Designing a nanobody against a CesT family chaperone

An aspartate on a beta strand, two places from an arginine, marks this site on a Tir chaperone (CesT) family protein from Duganella. Nonpolar side chains lie nearby, and an adjoining loop carries a glutamate.

Target sequence: MNNYESLFYEILTLTRSEQLCWHQIGRKENAEIILNPHLVIRQFASDMRLEGNVLGLLLLERRHLYNEEDFFIEPLEERRAELLVLAEGELIASLTEMSVRLARMMELLDLAIDQSNRRLLVQPA

Starting nanobody: QVQLVESGGGLVQVGGSLRLSCVVSGSNFVVYTVGWYRQAPGKRREMVADITSNGSTAYAGSVKGRFTISRDNAKKTSYLQMNNVKPEDTGVYYCRLTFLREYWGQGTQVTVSS

Predicted starting complex, target first:
Amino acid sequence: MNNYESLFYEILTLTRSEQLCWHQIGRKENAEIILNPHLVIRQFASDMRLEGNVLGLLLLERRHLYNEEDFFIEPLEERRAELLVLAEGELIASLTEMSVRLARMMELLDLAIDQSNRRLLVQPA
Amino acid sequence: QVQLVESGGGLVQVGGSLRLSCVVSGSNFVVYTVGWYRQAPGKRREMVADITSNGSTAYAGSVKGRFTISRDNAKKTSYLQMNNVKPEDTGVYYCRLTFLREYWGQGTQVTVSS
Repeated sequence: MNNYESLFYEILTLTRSEQLCWHQIGRKENAEIILNPHLVIRQFASDMRLEGNVLGLLLLERRHLYNEEDFFIEPLEERRAELLVLAEGELIASLTEMSVRLARMMELLDLAIDQSNRRLLVQPA
Repeated sequence: QVQLVESGGGLVQVGGSLRLSCVVSGSNFVVYTVGWYRQAPGKRREMVADITSNGSTAYAGSVKGRFTISRDNAKKTSYLQMNNVKPEDTGVYYCRLTFLREYWGQGTQVTVSS
């Protein structure tokens, strides 16, 4: 039983309603908790307050490479998403398409990308 | 190199006001939760207030209604407005950034005199 699936859907709901906002971050802010960082395309950060506690959220756009071991077969690349949840700087969950439906993971990623891009175009204060 | 520099501390009379600042360099400030903590001599460091990247705030019960935390992402700065200060507010005030890891400032002394 994994309570993090229900947390994921809460995050998605808050993201859809723009109550939770995502910001793109660069590689200089890499977390030591990111596996295979050379496969990360973009990183997005947010946070949320849950029952008085603050959770850090790191959403990774990853490339998945197929057929990379043989030059006879052209490499294939697909996008994937991974959501890391942190409490007090410690990783407490890692969610992927193995944890929740791929379509919902990619929806969250695409929303975060779209929100981040719109923020760069937001009118001056 | 992420650095946090607190300022604005000093001597303040009971019932007075003081504004603390935490200026951050070397980070993407907007993604961090900013916290203010304080430590009186002989006591443990305690949370005073925090503010998330989305602007949600929380306060310790002892300061609710008297202190206000805010942030200015363009200036990479957080403020702690302290109103109606009491003797128990005396201590060293620390700024904290947290997200993937945490960073602390060196602290600024606040002394409330009667």

All structures and binding changes here are a computer model's predictions, not measurements. Numbering is sequential along each chain and follows no antibody scheme.

At the start, nanobody T33, S53 and N54 hydrogen-bond to that aspartate, target D47, while CDR3 covers nonpolar surface. Each mutant alters the working design, the best nanobody so far, and only improvements are kept.

What does N28->S do in CDR1, where the asparagine grazes target Q24, I25 and E29?

Prediction: Binding is expected to stay about the same. Serine brushes only target E29, suggesting that the other light contacts matter little.

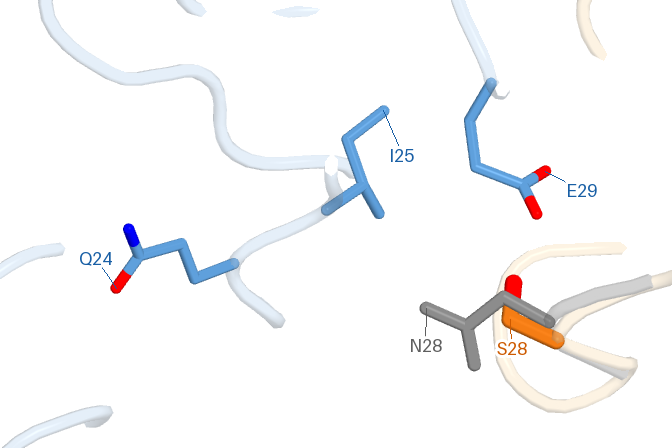
N28->S near target Q24, I25 and E29, with the old side chain gray, the new one orange and target residues blue. Only one of the repeated predictions is pictured each time, with dashes for its possible hydrogen bonds; the text goes by what most predictions agree on, which may be fewer bonds.

In CDR2, N54 hydrogen-bonds to target D47 and the C21 backbone, while R101 in CDR3 skims target N30 and E32. What follows from N54->I/R101->L?

Prediction: The pair is predicted to diminish binding. I54 rests against target C21, and L101 finds no lasting partner. The lost hydrogen bonds are a likely cause, though this mutant cannot separate the substitutions.

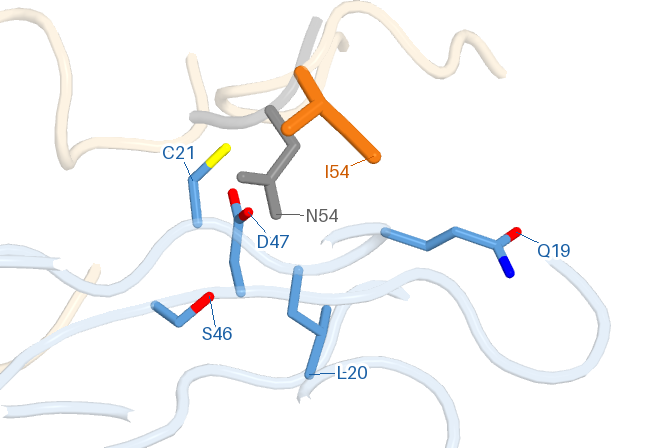
N54->I with target Q19, L20, C21, S46 and D47.

T52 in CDR2 lies against target D47 and V54, and F99 in CDR3 covers target A45, G56, L57 and L58. How does T52->L/F99->E fare?

Prediction: It is computed to be roughly neutral. L52 adds target M48 and R49, while E99 meets target V54, L55 and G56 and hydrogen-bonds to the E88 backbone. Nanobody N54 trades its hydrogen bonds for one to the target Q19 backbone. Gains and losses may cancel.

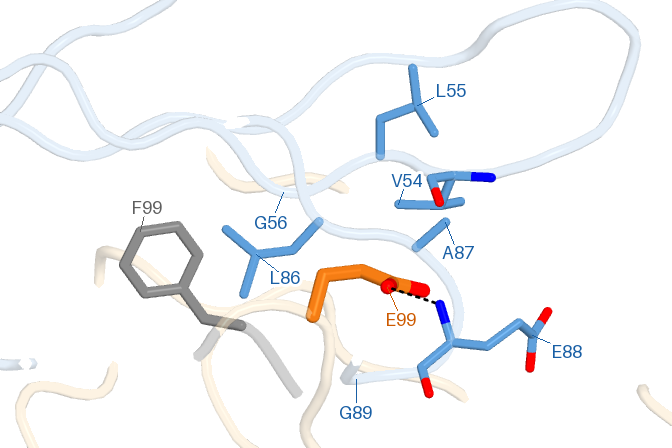
F99->E with target V54, L55, G56 and E88.

What about T98->N, at a CDR3 position with no steady hold on the target?

Prediction: This is expected to help, and N98 joins the working design. It lightly touches target E88 and G89. An amide may suit that polar loop, but such faint contacts explain little.

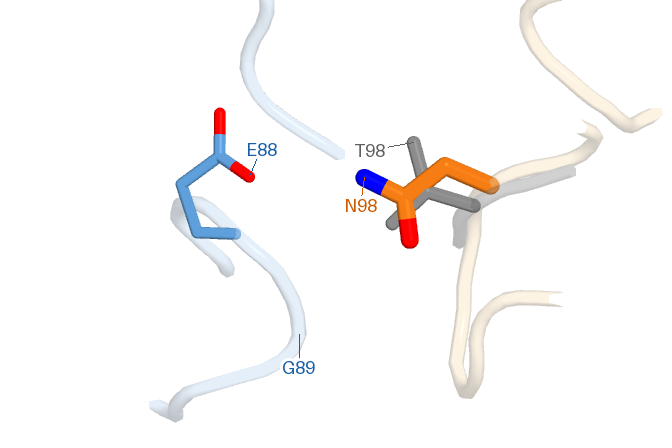
T98->N beside target E88 and G89.

Y32 in CDR1 grazes target D47, and T57 in CDR2 grazes target R49. What comes of Y32->P/T57->V?

Prediction: Modelled binding hardly moves. Both light contacts persist, and neighboring residues gain some contacts while losing others, perhaps in balance.

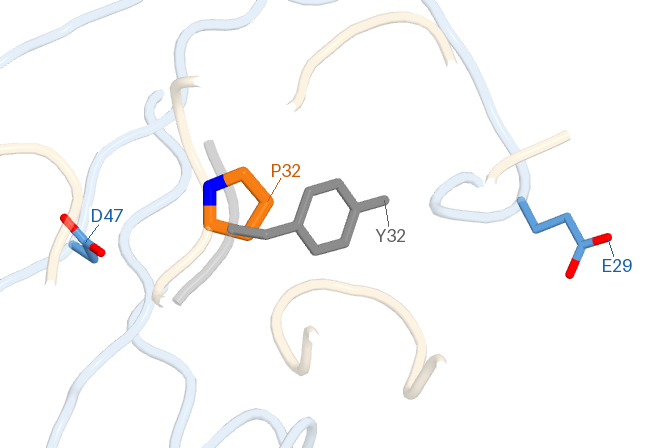
Y32->P with target E29 and D47.

T52 sits on target D47 and V54, while S56 in CDR2 hydrogen-bonds to target R49 through both backbone and side chain. Where does T52->G/S56->D lead?

Prediction: The pair is computed to be highly unfavorable. No reliable bound arrangement emerges, so the new contacts are unknown. Glycine may loosen the loop, or the added acid may repel target D47.

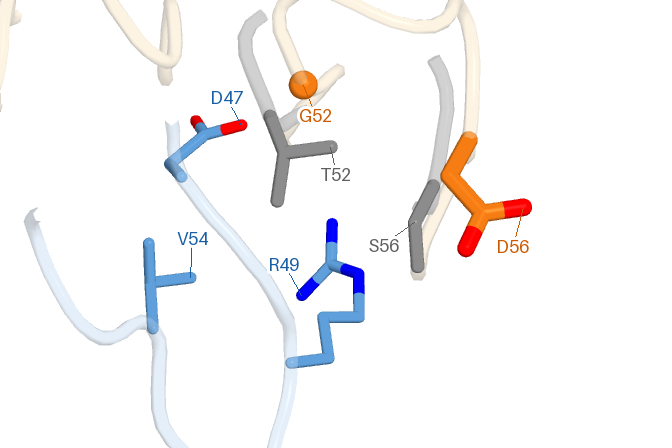
T52->G/S56->D with target D47, R49 and V54.

What of T52->N/L100->I, which changes the same threonine along with a CDR3 leucine resting on target N30, A31 and L86?

Prediction: It is predicted to diminish binding sharply. N52 keeps the packing and adds a hydrogen bond to target D47, while I100 exchanges target A31 for I33. Nanobody N54 loses a bond to target S46. These modest shifts do not account for so large a drop.

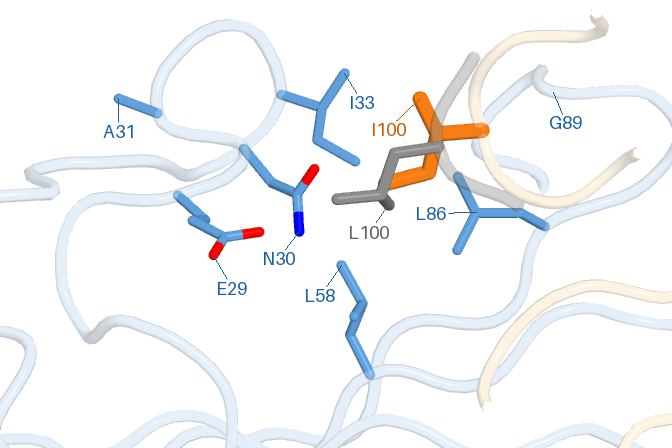
L100->I with target N30, A31, I33 and L86.

And T52->V alone, which swaps a hydroxyl for a methyl next to target D47 and V54?

Prediction: This is expected to hurt. Valine touches the same partners, but nanobody N54 loses target L20, C21 and S46 while gaining a bond to the Q19 backbone. Threonine may help position the loop, an effect that new contacts could have masked in the mutant carrying L52.

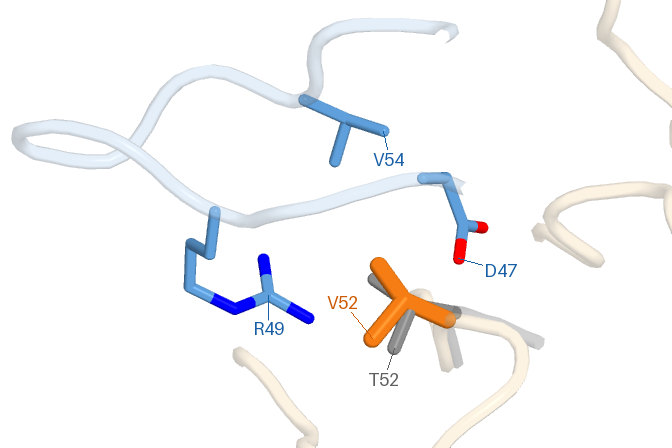
T52->V with target D47, R49 and V54.

T33 in CDR1 hydrogen-bonds to target D47 and leans on target V54, while T57 just reaches target R49. What happens with T33->D/T57->V?

Prediction: The pair is expected to hurt badly, and the model cannot place the nanobody with confidence. Since V57 also appears in a neutral mutant, suspicion falls on D33, which would set a negative charge against target D47.

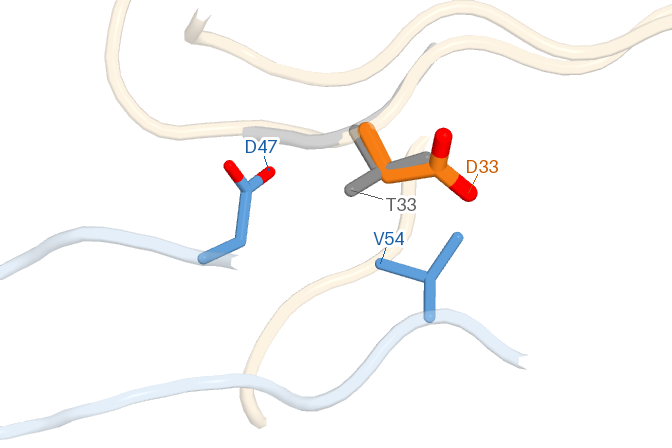
T33->D with target D47 and V54.

Does T57->I on its own matter, given the threonine's marginal contact with target R49?

Prediction: It is predicted to boost binding, and the working design takes on I57. The contact with target R49 stays faint. Nanobody N54 gains a backbone hydrogen bond to target D47, while S53 loses its side-chain bond there and T33 slips off target V54. These changes offer no clear explanation.

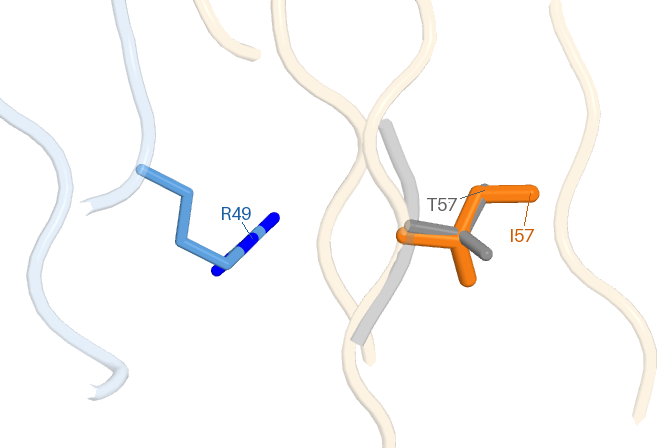
T57->I beside target R49.

Neither R101 nor E102 in CDR3 now has a steady target partner. What does R101->H/E102->I bring?

Prediction: The pair is computed to be favorable, and both substitutions are carried forward. H101 brushes target N30, and I102 settles against target E88. Elsewhere, nanobody N28 gains a backbone hydrogen bond to target E29, T33 regains target V54, and L100 meets target A31. Replacing an acid near target E88 may relieve repulsion, though neither substitution is tested alone.

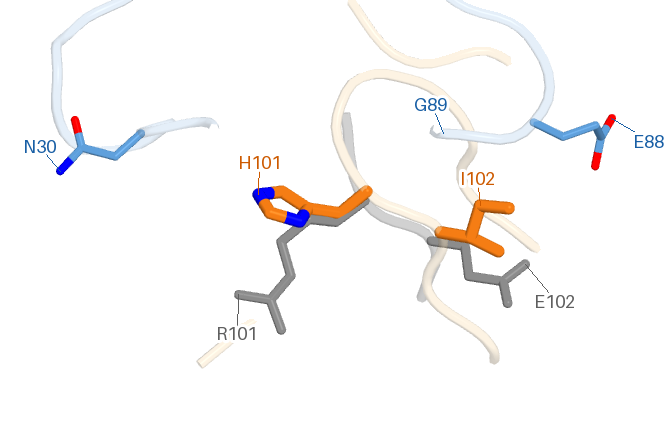
R101->H/E102->I with target N30, E88 and G89.

F99 now lies across target A45, G56 and L57. How does F99->L compare?

Prediction: Leucine is predicted to diminish binding. It keeps only target G56, and although nanobody L100 picks up target L58, N54 loses its backbone bond to target D47. The broad ring probably covers this surface better. The earlier E99 mutant also lacks the ring, but has new contacts that may compensate.

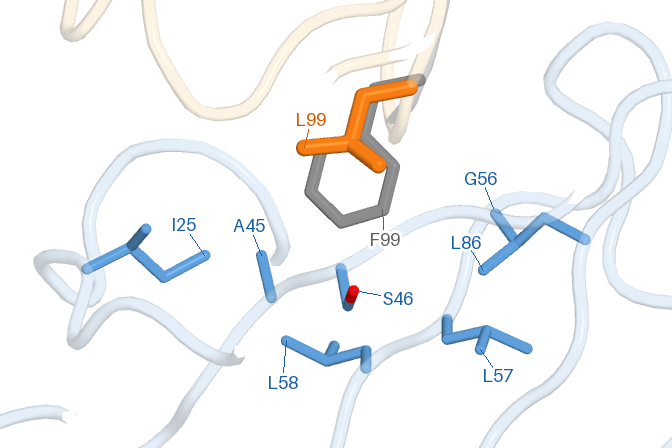
F99->L with target A45, G56, L57 and L58.

N54 now touches target L20 and hydrogen-bonds to target C21, S46 and D47. What does N54->I do by itself?

Prediction: The substitution is computed to be unfavorable. Isoleucine lies against target Q19, L20 and C21 without hydrogen bonds. Nonpolar contact apparently cannot replace the amide's network.

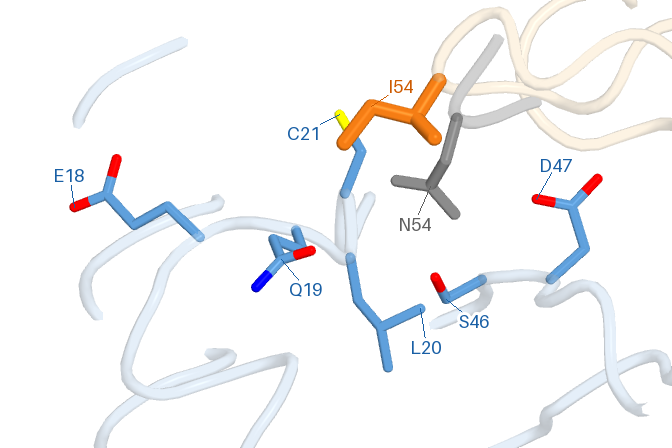
N54->I among target Q19, L20, C21, S46 and D47.

D50 in CDR2 forms a salt bridge with target R49, and R96 in CDR3 forms one with target E88. What is the effect of D50->Y/R96->N?

Prediction: Together they are predicted to diminish binding greatly. Y50 hydrogen-bonds to target R49 and touches target V54, while N96 has no stable partner. Losing both charge pairs is the likely cause, with each one's share unknown.

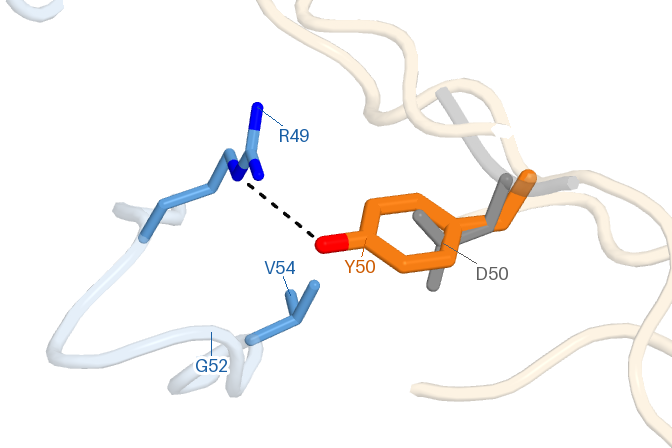
D50->Y with target R49, G52 and V54.

What about N54->D, which puts an acid of similar shape where the amide bonds to target C21, S46 and D47?

Prediction: Aspartate is expected to hurt. Its negative charge sits close to that of target D47, and its side chain cannot donate hydrogen bonds. As with isoleucine, the missing donor probably matters.

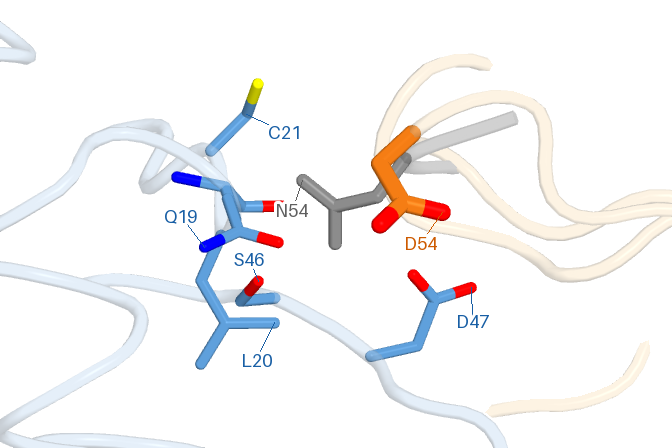
N54->D with target C21, S46 and D47.

V31 in CDR1 nestles against target H23, I25 and A45. What does the extra carbon of V31->I do?

Prediction: Computed binding is essentially unchanged, so valine stays. Isoleucine keeps the same partners, though nanobody N28 loses its bond to target E29. The patch seems to accept either side chain.

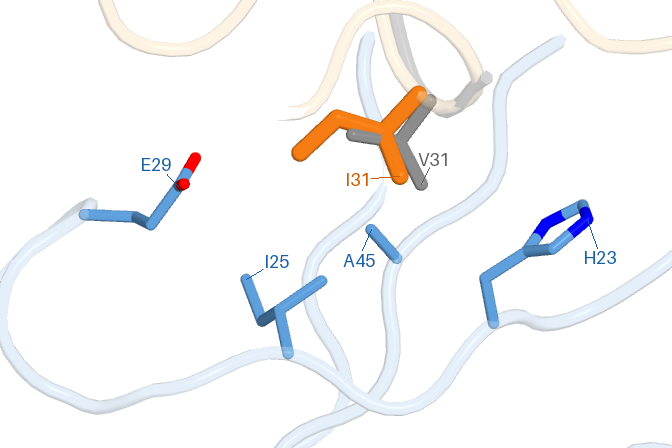
V31->I with target H23, I25, E29 and A45.

How does D50->W fare, replacing the salt-bridge partner of target R49 while nanobody R96 stays in place?

Prediction: Tryptophan is computed to be unfavorable. It lies against target R49 and V54, and nanobody S56 loses its hydrogen bonds to that arginine as the I57 backbone gains one. An aromatic ring seems a poor substitute for the complementary charge.

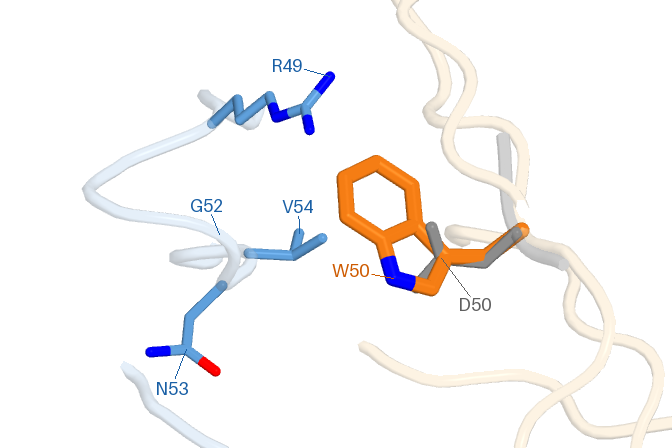
D50->W with target R49, G52, N53 and V54.

What happens when A58->G removes a methyl from a CDR2 residue that only skims target R49?

Prediction: No real change in binding is expected, and alanine is retained. Glycine keeps the faint contact, so the methyl probably contributes little.

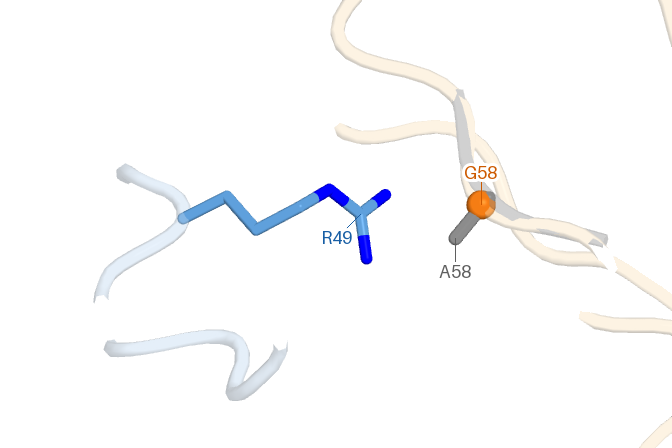
A58->G beside target R49.

The best design overall carries T57->I/T98->N/R101->H/E102->I. It is predicted to bind far better than the starting nanobody, with a confidently modelled interface.

Final sequence: QVQLVESGGGLVQVGGSLRLSCVVSGSNFVVYTVGWYRQAPGKRREMVADITSNGSIAYAGSVKGRFTISRDNAKKTSYLQMNNVKPEDTGVYYCRLNFLHIYWGQGTQVTVSS

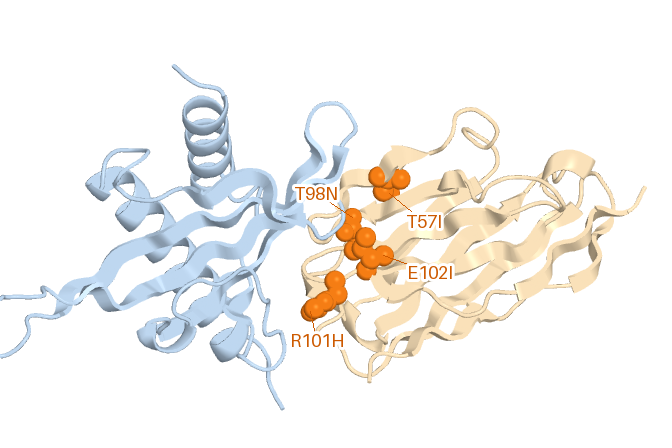
The whole final complex, with the target pale blue, the nanobody pale orange and side chains that differ from the start as orange spheres.

What, then, does this target want from a binder? The predictions favor neutral hydrogen-bonding partners around target D47, supplied by nanobody T33, the S53 backbone and the N54 amide, with T52 alongside. They also favor opposite charges, with nanobody D50 facing target R49, supported by S56, and nanobody R96 facing target E88.

For packing, the predictions favor valine or isoleucine at nanobody position 31, phenylalanine at 99, and keeping L100 against target L86. At the margins they prefer nanobody I57, N98 and the H101/I102 pair, although the contacts explain those gains only in part. They argue against acids next to target D47, aromatic rings in place of nanobody D50, and swaps such as T52->V or N54->I that give up a polar group in CDR2 beside that aspartate.